Mutating a nanobody against a bacterial glutaredoxin

Our target is glutaredoxin from Desulfobulbus oligotrophicus: MDAKKNTLAAEDAWNLLRTARQVLVARGKNFQVFAPQTDSKEDLLAKALGRTGNLRAPTIRINDEIWVGFSESLYARLPG

Our starting nanobody, numbered sequentially along the chain, is: QVQLVESGGGLAQAGGSLRLSCAASGRTFEHMLNAWFRQPPGKEREFVAAGSSDGSKTYYADSVKGRFTISRDNAKNTVYLQMNSLKPEDTAVYYCAAFQDLTYGYTESLRYWGQGTQVTVSS

Predicted structure:
């Protein structure tokens, strides 16, 4: 990869998200937890992709989890 | 590697203002979420503010919303926290942090924390 893109569409987003043990997707002031190995791909992507069909920003990896979007309750789990 | 150095802490009076800076050395803040955390005396570290990697969005804890503003100057590799209307409850060690934003296609997880700067607000 010569350059990084600032968007990940559904297929690329899934390939990233499936690498995590859990994906925590921001929802309002809270978040929802998915296990990509057992939960529905379609359900996870429905929450993790934004209106444009791209992975919601910000997305960060914390240990074996990936956090999608922002919420205060999600980020209150930092530092770690 | 990115090294983060906070500055601008110190003593302030209630109602006053301080501006914290977080300078990056080595690599730039490109494609990183920038955040500020604080650790009040005897308490756990808590989230304060974050700025999205493209600079288009900012996020704040309810306790500081309307009083604190996160910003960054990419030309200077520096993130700021403008703290207005300070309260004694804002007394804490303030930490700058940076996290790789994976929406840019990165697969590596990179996280950086500064050493912290003390802010003390007296009544």

Every structure and every change in binding here is predicted by a computational model that assesses the interface, and none is measured.

We begin with L33D+T103G+Y104R, which is a far poorer predicted binder than the starting design, our parent. In CDR1, binder L33 rests against target P58 and Y75, whereas aspartate only grazes P58. In CDR3, glycine gives up the packing against target L55 and A57, and arginine loses target K4 and K5. Lost nonpolar contact is a plausible cause, but we cannot divide the blame.

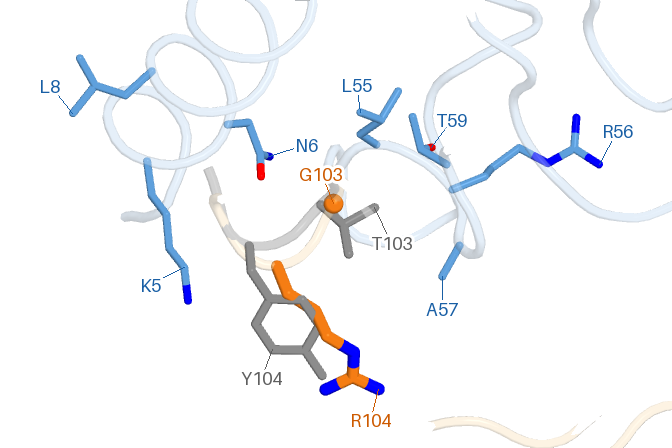
T103G+Y104R near target K5, L55 and A57, with old side chains in gray, new ones in orange and target residues in blue. Only one of the repeated predictions is pictured each time, with dashes for its possible hydrogen bonds; the discussion ignores those that don't recur across predictions.

Back on the parent, D101S+T103L+Y104V also gives a much poorer predicted binder. In CDR3, serine loses the aspartate's contact with target P58 and its hydrogen bond to the target T59 backbone. Leucine trades target L55 for T59, and valine finds no steady partner.

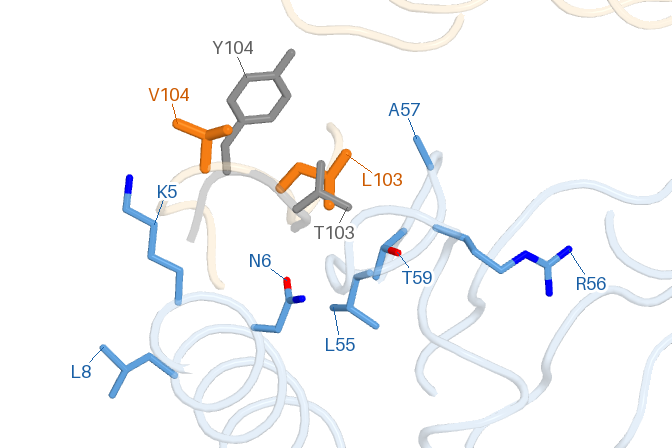
T103L+Y104V beside target K5, L55, A57 and T59.

With L102V+R111Y, both in CDR3, we get a comparable predicted binder, and the parent stays. Like leucine, valine nestles among target L16, T59, I60 and R61 and pairs its backbone with T59. Tyrosine takes over the arginine's contact with target I62. That continuity may explain the tolerance, although binder D101 loses its contacts while binder S109 gains a hydrogen bond.

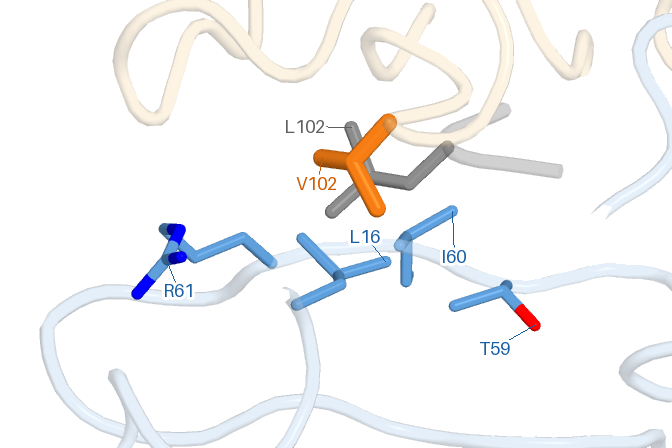
L102V among target L16, T59, I60 and R61.

Y106K is neither a better nor a poorer predicted binder, and we leave it behind. Neither tyrosine nor lysine steadily touches the target here, a reminder that a residue can belong to CDR3 without joining the interface.

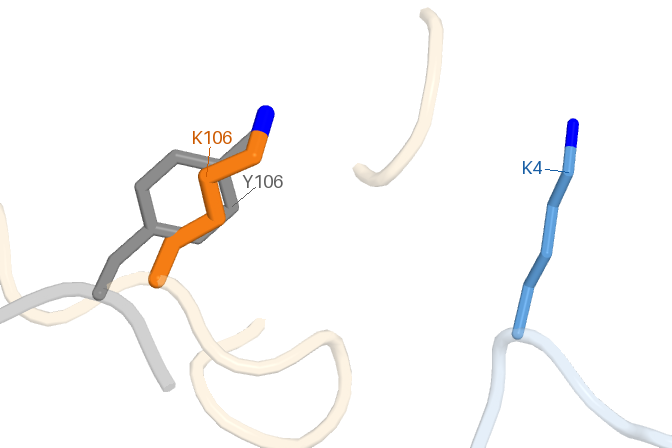
Y106K with target K4.

The candidate L33I+Y59P+Y106D is an equivalent predicted binder and is not kept. Isoleucine holds on to target P58 and swaps Y75 for I60, so it still has nonpolar company. In CDR2, proline meets target F70 as tyrosine does, and binder position 106 remains unengaged.

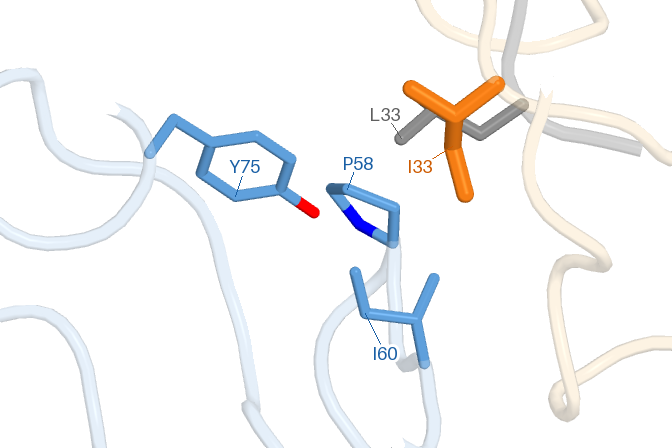
L33I beside target P58, I60 and Y75.

T103Y+Y104N makes the nanobody a poorer predicted binder. The new tyrosine keeps target A57 but exchanges L55 for T7, while asparagine meets target N6 in place of K4 and K5. Perhaps a large ring fits less well beside L55, though either mutation could be responsible.

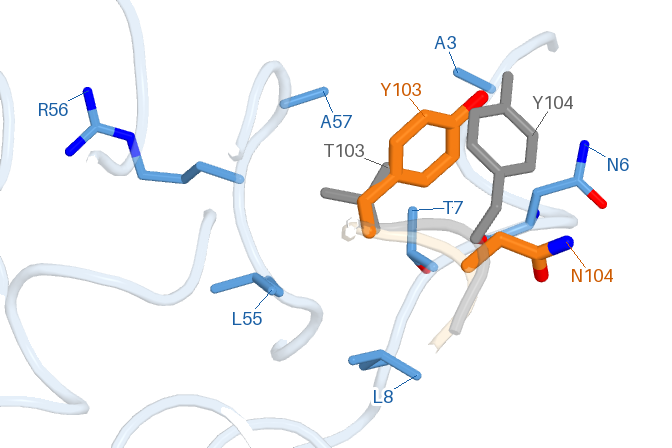
T103Y+Y104N near target N6, T7, L55 and A57.

Now take D101N alone, which yields a poorer predicted binder. Asparagine preserves both the contact with target P58 and the hydrogen bond to the T59 backbone, so the contacts do not explain the loss. Since the side chains are nearly the same shape, we might infer that the negative charge matters.

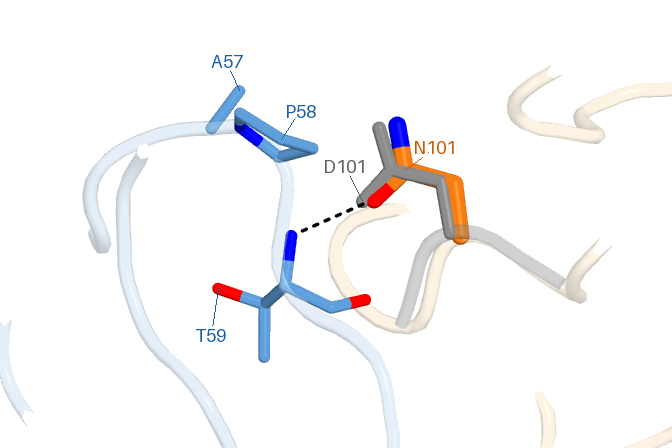
D101N beside target A57, P58 and T59.

Y106S+S109D is a better predicted binder and becomes the parent. Binder S109 leans on target R61 and hydrogen bonds to its backbone; aspartate lies against both R61 and I62 and bonds to the N63 backbone. Binder T107 also engages, touching target L16 and making a backbone hydrogen bond to R61. With binder position 106 still out of contact, an acid beside the target's arginine is the likelier explanation, but it is not tested alone.

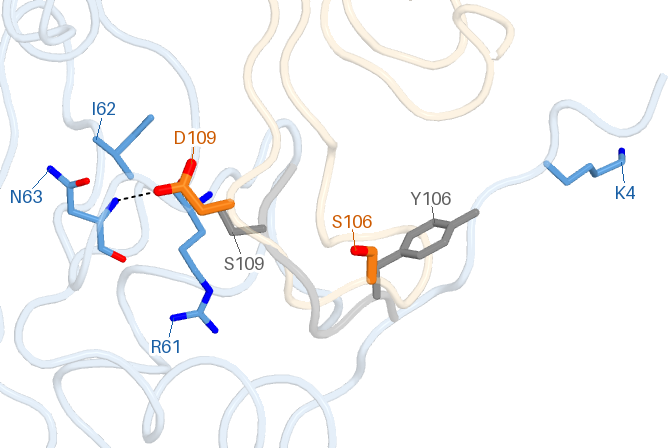
Y106S+S109D with target K4, R61, I62 and N63.

On this new parent, G105L produces a far poorer predicted binder. This CDR3 glycine has no steady contact, and leucine reaches target N6. Yet binder T107 lets go of target L16 and R61, and binder D109 loses target I62. Glycine may permit a loop shape that leucine cannot adopt.

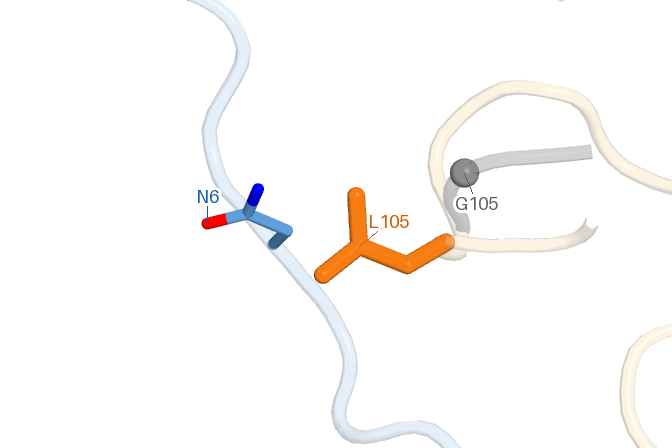
G105L beside target N6.

Y59R+F99Y+Y104W comes out as a poorer predicted binder. Arginine still meets target F70, and tryptophan touches target K4 as well as K5. Tyrosine at CDR3 position 99 keeps target I60 and L78, adding I62 and a hydrogen bond to the P79 backbone. Although binder F47 loses target F70, the contacts mostly grow and offer no clear explanation.

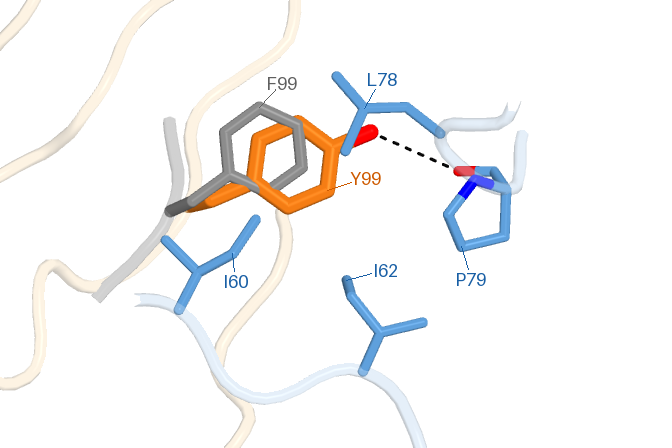
F99Y among target I60, I62, L78 and P79.

Combine E30V+G105H+D109T and we have a much poorer predicted binder. Binder position 30, in CDR1, has no steady contact either way. Histidine reaches target N6 and L8, while threonine keeps target R61 but loses I62 and the bond to N63. Binder T107 disengages again, consistent with a disturbed loop.

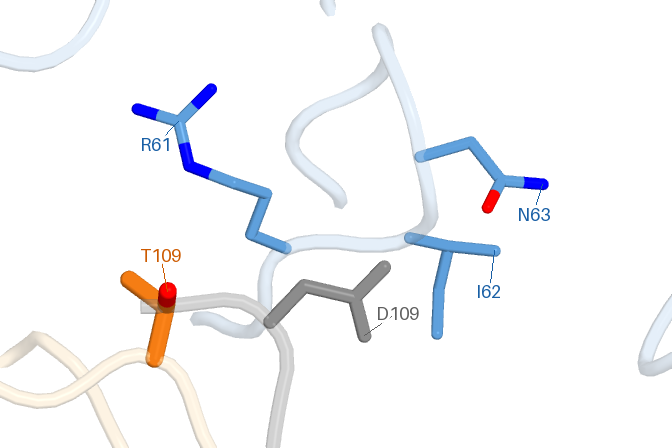
D109T beside target R61, I62 and N63.

The single mutation R111M leaves us with a poorer predicted binder. In this parent, the arginine lies against target I62 and hydrogen bonds to N63. Methionine loses that bond and only brushes I62, while binder T107 and D109 also shed contacts. The arginine may help anchor this whole stretch of CDR3.

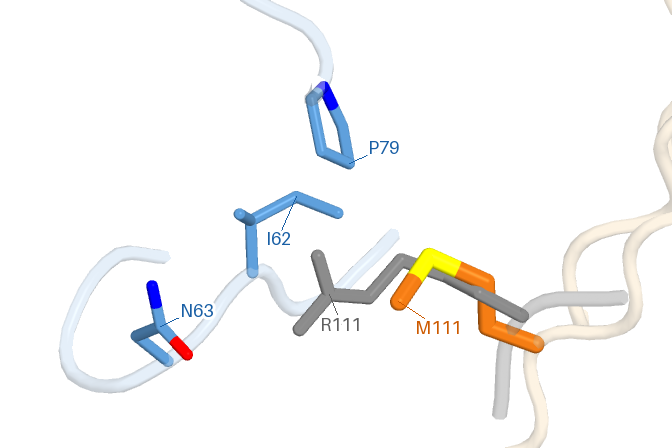
R111M near target I62, N63 and P79.

G105T+D109Q+R111L is a poorer predicted binder by a wide margin. Threonine just skims target N6, and binder positions 109 and 111 lose their hold on target R61, I62 and N63. Binder T107 detaches too, suggesting that this side of the loop peels away.

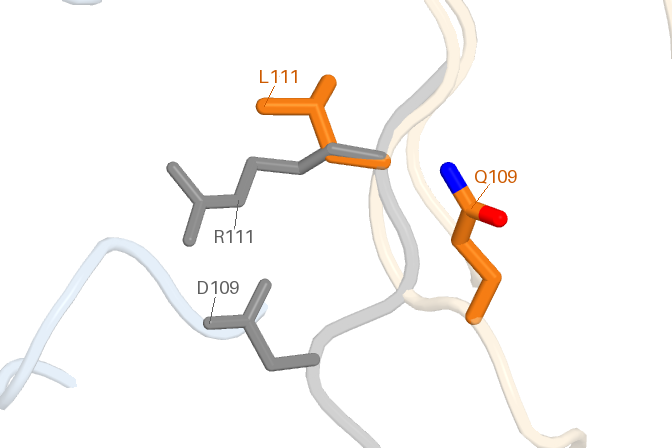
D109Q+R111L, with the old binder laid onto the new pose and no target residue near enough to draw.

With R111Q, the result is a poorer predicted binder. Glutamine can form hydrogen bonds, yet it makes none to target N63 and hardly reaches I62, and binder T107 again comes loose. Polarity alone seems insufficient, so arginine's length or charge may be what counts in this parent.

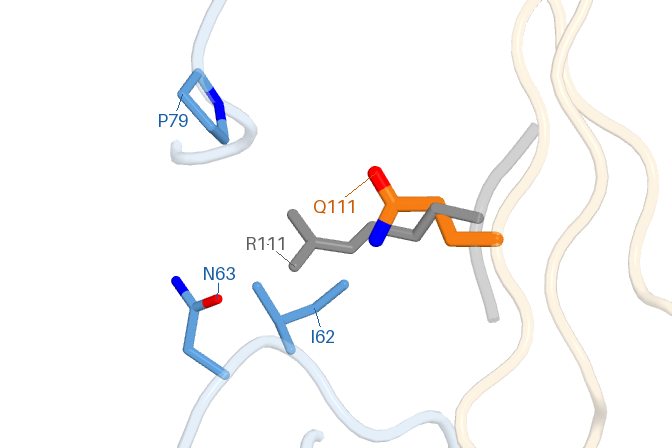
R111Q near target I62, N63 and P79.

The pair E30I+D101N gives a far poorer predicted binder. Binder position 30 stays off the target, while asparagine this time loses the bond to the target T59 backbone and only grazes P58. This agrees with D101N alone, although the isoleucine or the changed parent could account for the larger loss.

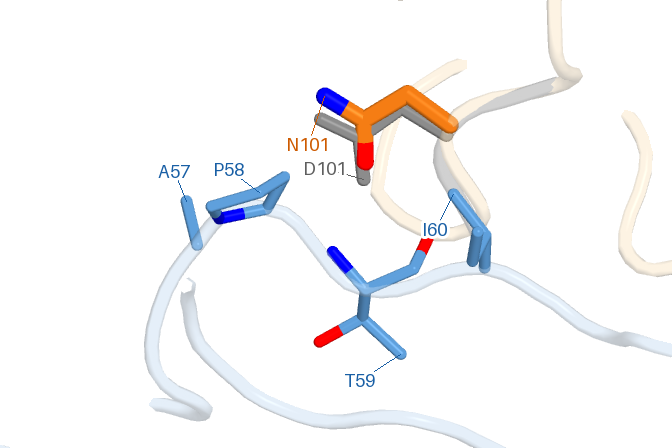
D101N with target A57, P58, T59 and I60.

L102W+T107D is a much poorer predicted binder. Tryptophan retains the backbone pairing with target T59 but loses I60. Aspartate keeps only a faint touch on target L16 and drops the bond to R61, and binder D109 loses its contacts as well. Crowding by the large ring, or repulsion between the neighbouring binder aspartates, could be displacing the loop.

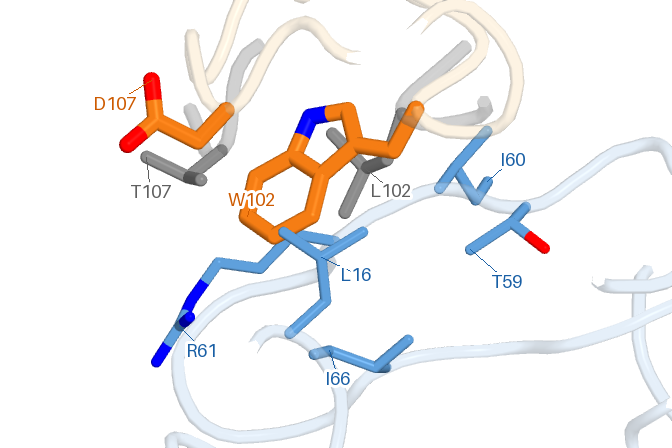
L102W+T107D among target L16, T59, I60, R61 and I66.

F99L makes a better predicted binder, and we carry it forward in the parent. Leucine touches target I60 and L78 just as phenylalanine does. The gains appear in the binder's framework, where R45 hydrogen bonds to the target L78 backbone and W113 meets target G80. A smaller hydrophobic side chain may let the target's C-terminal tail settle closer.

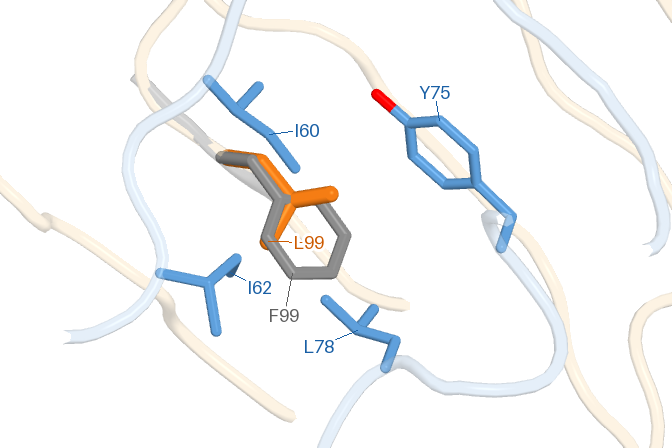
F99L among target I60, I62, Y75 and L78.

From there, L102I+R111I gives a far poorer predicted binder. Binder I102 keeps the backbone pairing with target T59 but loses I66, while binder I111 touches target I62 and P79 without bonding to N63. Binder T107 and D109 lose some packing too. The pattern resembles the single mutations of R111, though isoleucine's different branching at 102 may add to it.

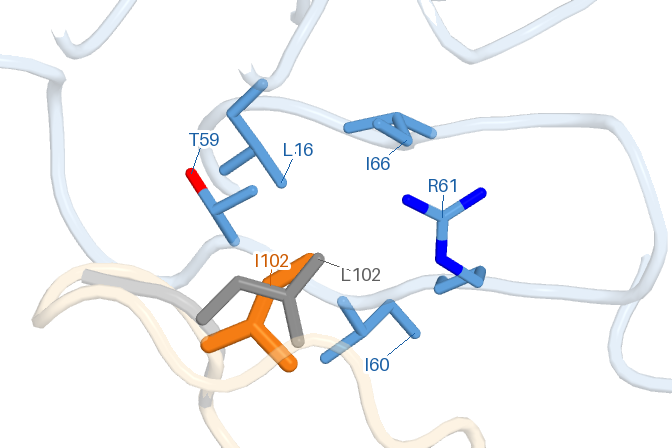
L102I among target L16, T59, I60, R61 and I66.

S52H+T103V+S106Y is a better predicted binder, and all three mutations are kept. In CDR2, histidine reaches target A57 and P58, where serine has no steady contact. Valine keeps target L55 and A57 and adds N6, though the backbone bond to target T7 goes. The restored tyrosine lightly brushes target L16. Fuller coverage of the target's largely nonpolar L55, A57 and P58 patch may explain the gain, but no mutation is isolated.

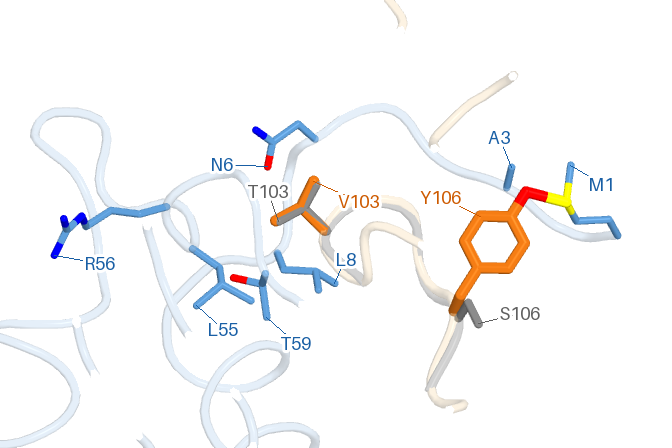
T103V+S106Y near target N6, L8, L55, R56 and T59.

The best design overall carries S52H+F99L+T103V+S109D and is a far better predicted binder than the start: QVQLVESGGGLAQAGGSLRLSCAASGRTFEHMLNAWFRQPPGKEREFVAAGHSDGSKTYYADSVKGRFTISRDNAKNTVYLQMNSLKPEDTAVYYCAALQDLVYGYTEDLRYWGQGTQVTVSS

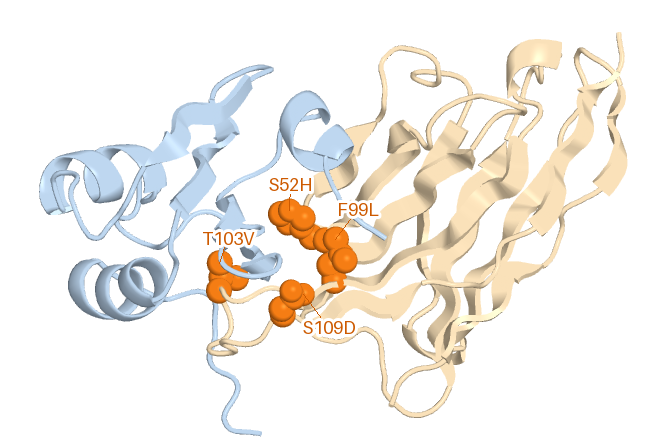
The whole final complex, with the target in pale blue, the binder in pale orange and side chains that differ from the start as orange spheres.

So what does this target want? The predictions favor a CDR3 laid along target residues T59 to N63. On the binder, that means aspartate at 101 and 109, each bonding to the target's backbone, a medium aliphatic side chain such as leucine at 102, threonine at 107, and arginine at 111 reaching target N63. Glycine at 105 appears to support this arrangement without steady contact of its own.

Around that core, they favor hydrophobic binder residues at 33 and 99, with leucine preferred to phenylalanine against target I60 and L78, while the framework covers target F70 and the tail. Binder H52 and V103, as part of one combination, suit the patch around target A57, and binder position 106 tolerates varied chemistry. The predictions argue against neutralizing binder D101, adding bulk at 105, or replacing R111 once D109 is present. New contacts are worth little if they come at the cost of the loop's hold on the target strand.